# Fitting a nanobody to a charged patch on a halobacterial protein

How does a binder grip a surface where acidic side chains and glycine-containing loops lie beside aromatic rings and arginines? Polar groups give up water when they are covered and need new partners, while rings need close packing. That was the problem posed by this site on a DUF7344 domain-containing protein from Halobacteria.

The target sequence was: MRETERASAVRTADVTPSLDRVFDLLSDRRRRYALYYLNDRGDGVATVGELTDHIAALESREDSTGGESASTGGPETESERKEGIRTELRHVHLPKLAEIGVVEHDQRSDTVRYWSQPSLEEWLEHAEHKEL

The starting nanobody, our first baseline, was: QLQLVESGGGLVQAGGSMRLSCAASGSIEYYIMGWHRQAPGKQRELVAAIRRRKTTYDDSVKGRFTISRDNTKNTVYLQMNSLKVEDTAVYYCARRGQYPYDREEYWGQGTQVTVSS

All structures and binding outcomes here were computed predictions, and none was measured experimentally.

## 1. R103N

We began in the binder's CDR3, where Arg103 formed a salt bridge with target Glu104 and rested against target Trp115. Replacing it with asparagine was predicted to weaken binding greatly. The variant had no reliable pose, possibly because the starting arrangement depended on those contacts.

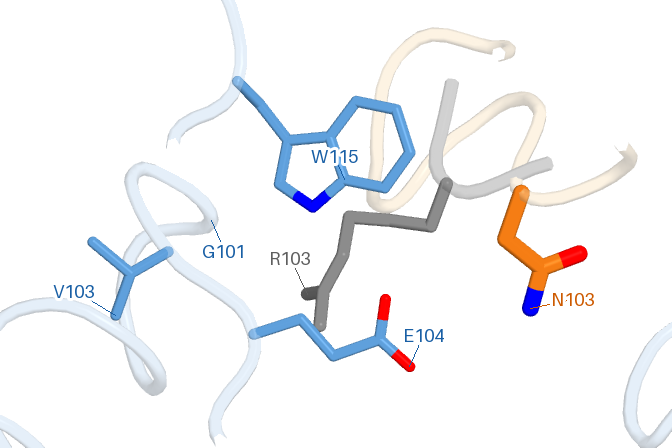
R103N is shown with the old side chain in gray, the new one in orange, and target residues including Glu104 and Trp115 in blue. Each close-up shows one of several predicted models, with close polar atoms joined by dashes; a bond that most other predictions lack is treated as absent in the text.

## 2. R103G

Glycine at the same position removed the side chain that had reached target Glu104 and Trp115. Predicted binding was weaker, and the binder's placement was uncertain. The contacts did not explain why glycine cost less than asparagine.

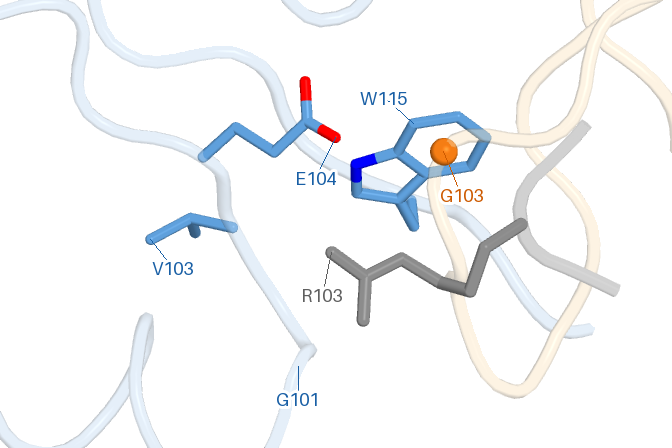
R103G is laid onto the earlier pose, beside target Glu104 and Trp115.

## 3. G97M

Gly97 in CDR3, which only grazed target Trp115 and Ser116, became methionine. The modelled interface deteriorated sharply. No clear binding mode emerged, suggesting that the loop lacked room for a side chain or needed glycine's backbone freedom.

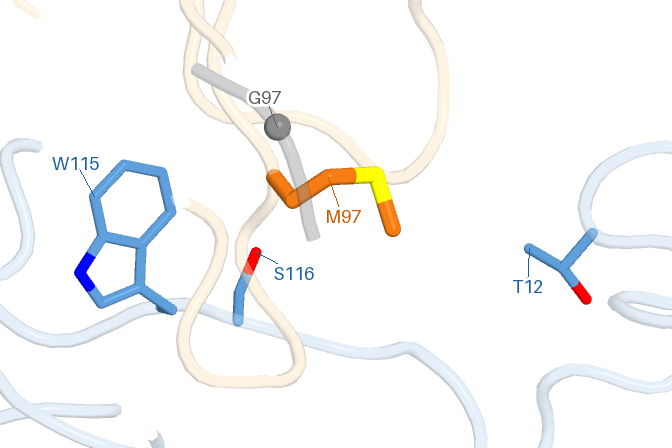
G97M appears with target Thr12, Trp115 and Ser116.

## 4. M33D/R103G

This variant put aspartate at CDR1 Met33, which had no stable target contact, and again removed the arginine facing target Glu104 and Trp115. The pair was predicted to be deleterious, and its pose was unresolved. R103G alone had done similarly, so the aspartate's effect remained unclear.

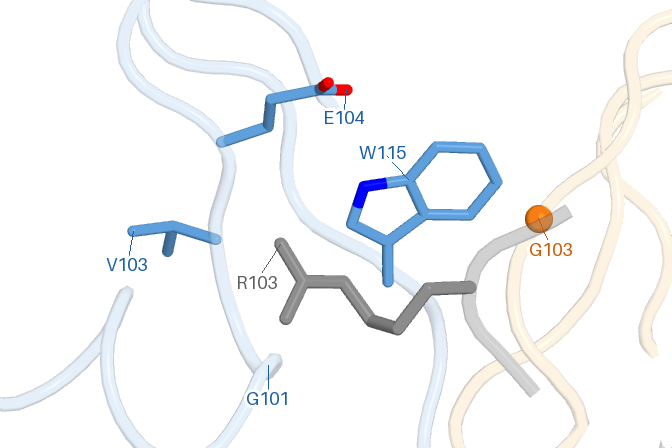
The R103G replacement is shown near target Glu104 and Trp115.

## 5. Y99G/Y101G

Next, two CDR3 tyrosines became glycine. Binder Tyr99 had lain against target Gly101, Val102, Trp115 and Gln117, with a backbone hydrogen bond to Ser116, while binder Tyr101 touched target Val15. The change was predicted to weaken binding. No dependable pose remained; lost packing or a looser loop might have been responsible, but neither replacement was isolated.

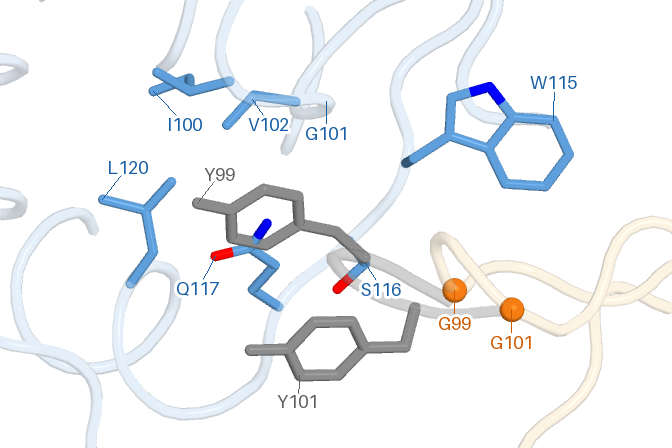
Y99G/Y101G is drawn with target residues including Gly101, Val102, Trp115, Ser116 and Gln117.

## 6. R52G

In CDR2, glycine replaced Arg52, which merely brushed target Glu121. The modelled interface improved, and R52G was carried forward into the baseline.

Binder Gly52 made no lasting contact, but nearby Lys54 gained a salt bridge with target Glu125. Removing a bulky, little-used positive neighbour may have freed the lysine to reach that helical acid.

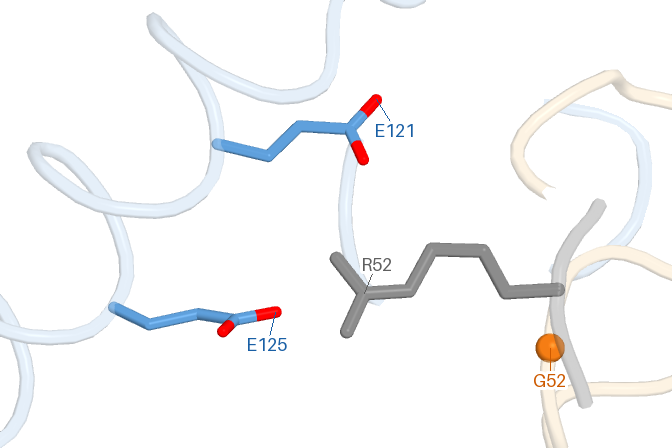
R52G is shown with target Glu121 and Glu125.

## 7. Y30G

Tyr30 in CDR1, whose ring leaned on target Pro118, became glycine. This was predicted to be neutral, and the baseline stayed. The glycine only skimmed target Ser116 and Pro118, so the ring's packing had apparently contributed little.

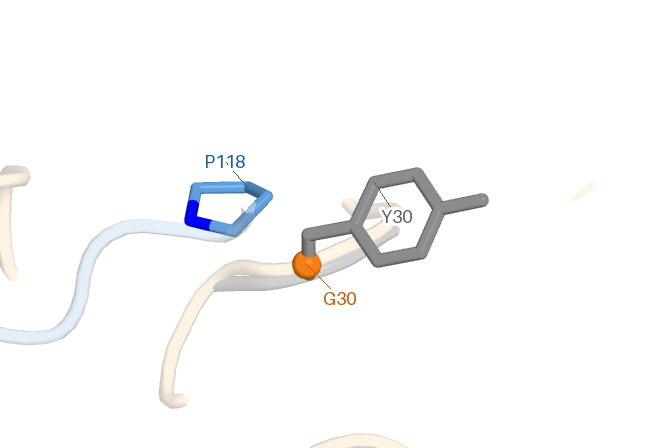
Y30G appears beside target Pro118.

## 8. I32P

Also in CDR1, proline replaced Ile32, which sat against target Asp43. Predicted binding was weaker.

The pose moved, leaving proline in faint contact with target Gly42 and Asp43. Binder Ala49 gained packing against target Gly42, and binder Gly97 a backbone hydrogen bond to target Arg113. However, binder Leu46 and Thr56 lost their packing on Asp43, and binder Arg96 its hydrogen bond to that residue's backbone. Proline probably distorted the surface cradling this target loop.

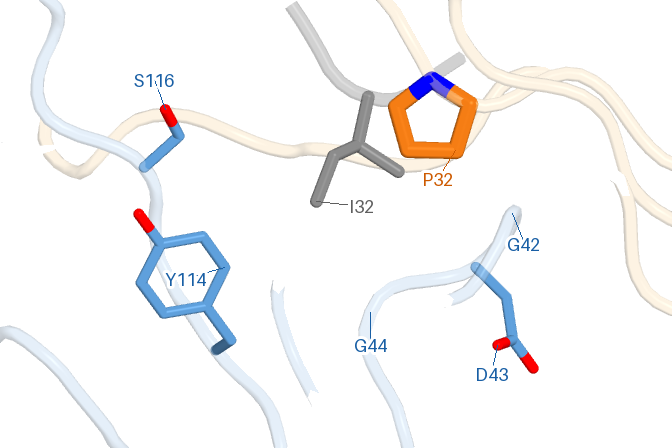
I32P is shown with target Gly42, Asp43, Gly44, Tyr114 and Ser116.

## 9. R96H

Histidine replaced CDR3 Arg96, which hydrogen-bonded to the backbones of target Asp43 and Tyr114 and touched Trp115, although it lay near the like charge of target Arg113. The replacement was predicted to be strongly deleterious. The binder could not be placed reliably, suggesting that arginine's reach and hydrogen bonds outweighed any repulsion.

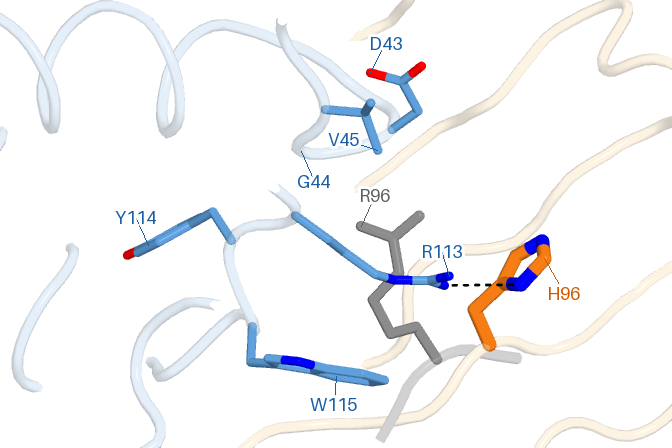
R96H is drawn among target residues including Asp43, Arg113, Tyr114 and Trp115.

## 10. Y99N/R103G

In this baseline, binder Tyr99 retained its earlier contacts and also touched target Pro17, while binder Arg103 lay against target Gly101 and Trp115 without its original salt bridge. When they became asparagine and glycine, the modelled interface deteriorated severely. No convincing pose was found, perhaps because both side chains had helped cover Trp115.

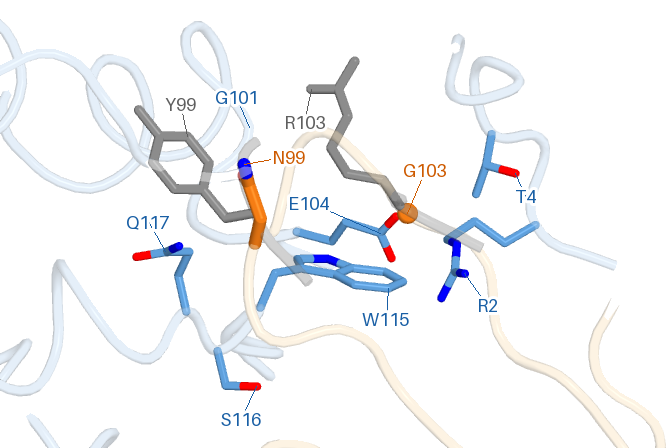
Y99N/R103G is laid onto the earlier pose, with target residues including Gly101, Trp115 and Gln117.

## 11. I32L

We returned to binder Ile32, against target Asp43, and exchanged it for its isomer leucine. Predicted binding was much weaker, with no settled pose. Since size and hydrophobicity were essentially preserved, the fit probably depended on where the side chain branched.

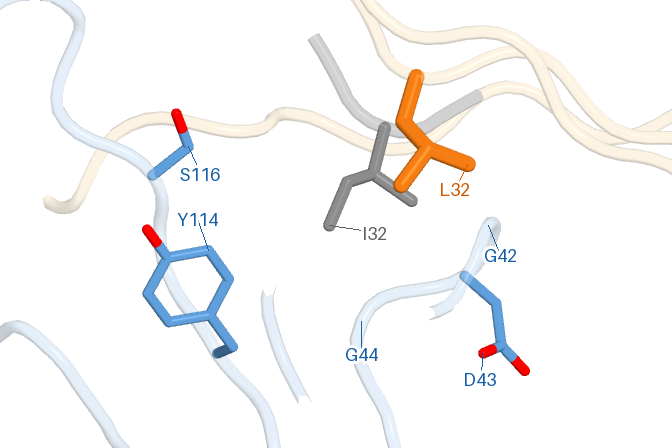
I32L appears with target Gly42, Asp43, Gly44, Tyr114 and Ser116.

## 12. K54L

Leucine replaced CDR2 Lys54, which hydrogen-bonded to the backbone of target Asn39, touched Asn39 and Asp40, and paired with target Glu125. This was predicted to weaken binding markedly. The pose became uncertain, plausibly because a hydrocarbon side chain could supply neither the hydrogen bond nor the charge.

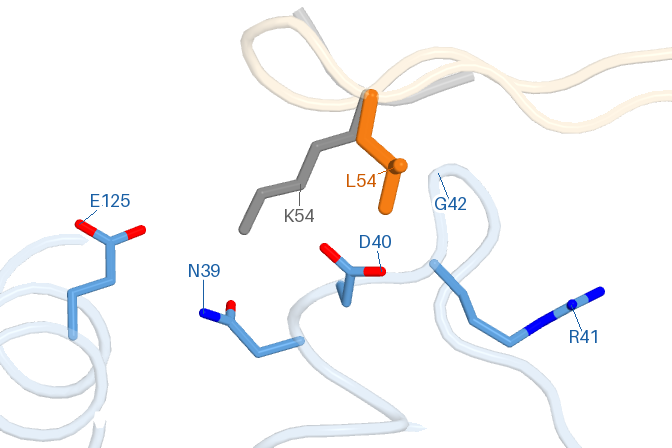
K54L is laid onto the earlier pose, near target Asn39, Asp40 and Glu125.

## 13. Y30W/Y99S

Binder Tyr30, on target Pro118, became tryptophan, while binder Tyr99, on the patch around target Trp115, became serine. Predicted binding was essentially unchanged, and the baseline was kept.

In a shifted pose, Trp30 found no consistent partner, Ser99 only grazed target Trp115, and binder Glu105 lost its salt bridge to target Arg113. These losses did not explain the neutral result, but Tyr99 appeared dispensable in this combination.

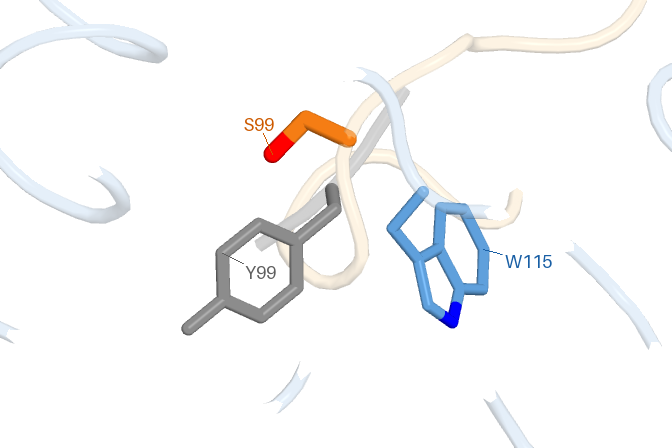
Y99S is shown beside target Trp115, with the old binder laid onto the new pose.

## 14. Y101G/R103N

Glycine replaced binder Tyr101, which touched target Val10 and Val15, and asparagine replaced binder Arg103, which touched target Gly101 and Trp115. The pair was predicted to strengthen binding greatly, and both replacements entered the baseline.

The new glycine had no stable contact, and the asparagine scarcely reached Trp115, but the pose shifted. Binder Arg51 gained packing against target Tyr114 and a hydrogen bond to target Ser116. The backbone of binder Gly97 bonded to target Arg113, which lost its salt bridge with binder Glu105.

Trimming two large side chains may have let the binder settle differently. Recall that R103N alone was predicted to be highly deleterious in the starting design, so its effect seemingly depended on Y101G, R52G or both.

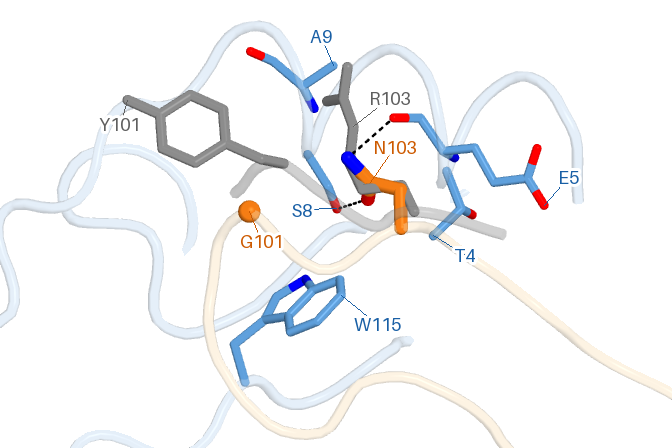
Y101G/R103N is shown with target Thr4, Glu5, Ser8, Ala9 and Trp115, with the old binder laid onto the new pose.

## 15. I32D/N103Y

Binder Ile32, against target Asp43, became aspartate, and binder Asn103, at the edge of target Trp115, became tyrosine. The modelled interface deteriorated greatly, leaving no trustworthy pose. Repulsion between the aspartates was a plausible cause, although renewed bulk in CDR3 could also have contributed.

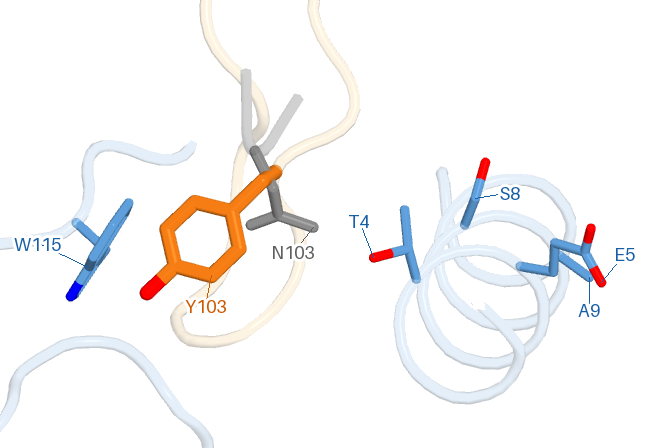
N103Y appears with target Thr4, Glu5, Ser8, Ala9 and Trp115.

## What the target asked of a binder

The best design carried R52G/Y101G/R103N, with a confidently modelled interface and far stronger predicted binding than the start.

Its sequence was: QLQLVESGGGLVQAGGSMRLSCAASGSIEYYIMGWHRQAPGKQRELVAAIRGRKTTYDDSVKGRFTISRDNTKNTVYLQMNSLKVEDTAVYYCARRGQYPGDNEEYWGQGTQVTVSS

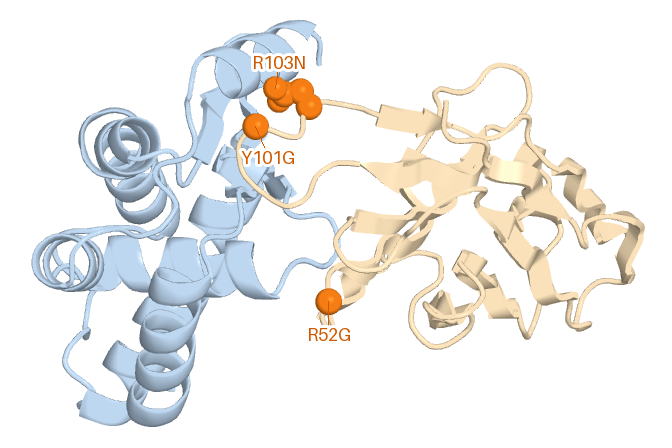
The whole final complex shows the target in pale blue and the binder in pale orange, with the side chains changed by R52G/Y101G/R103N as orange spheres.

The predictions favored a close fit around target Asp43, supplied by binder Ile32, Leu46, Ala49 and Thr56. They also favored long, positive hydrogen-bond donors. Binder Arg51 and Lys54 both bonded to target Asn39 and paired with target Glu121 and Glu125 respectively, while binder Arg96 held the Asp43 backbone. Of these binder positions, only 32, 54 and 96 were tested by replacement.

In CDR3, the favored design kept glycine at 97 and used the backbones of Gly97 and Gln98 to bond with target Arg113 and Ser116. Binder Tyr99 covered target Ser116 and Pro118, and binder Pro100 covered target Trp115. Smaller residues were favored at binder position 52 and, as a pair, at 101 and 103.

The predictions argued against reshaping binder Ile32, adding bulk at Gly97, or giving up the reach and charge of Lys54 and Arg96. They also argued against shortening Arg103 on its own in the starting design: that trimming was favored only alongside glycines at binder positions 52 and 101.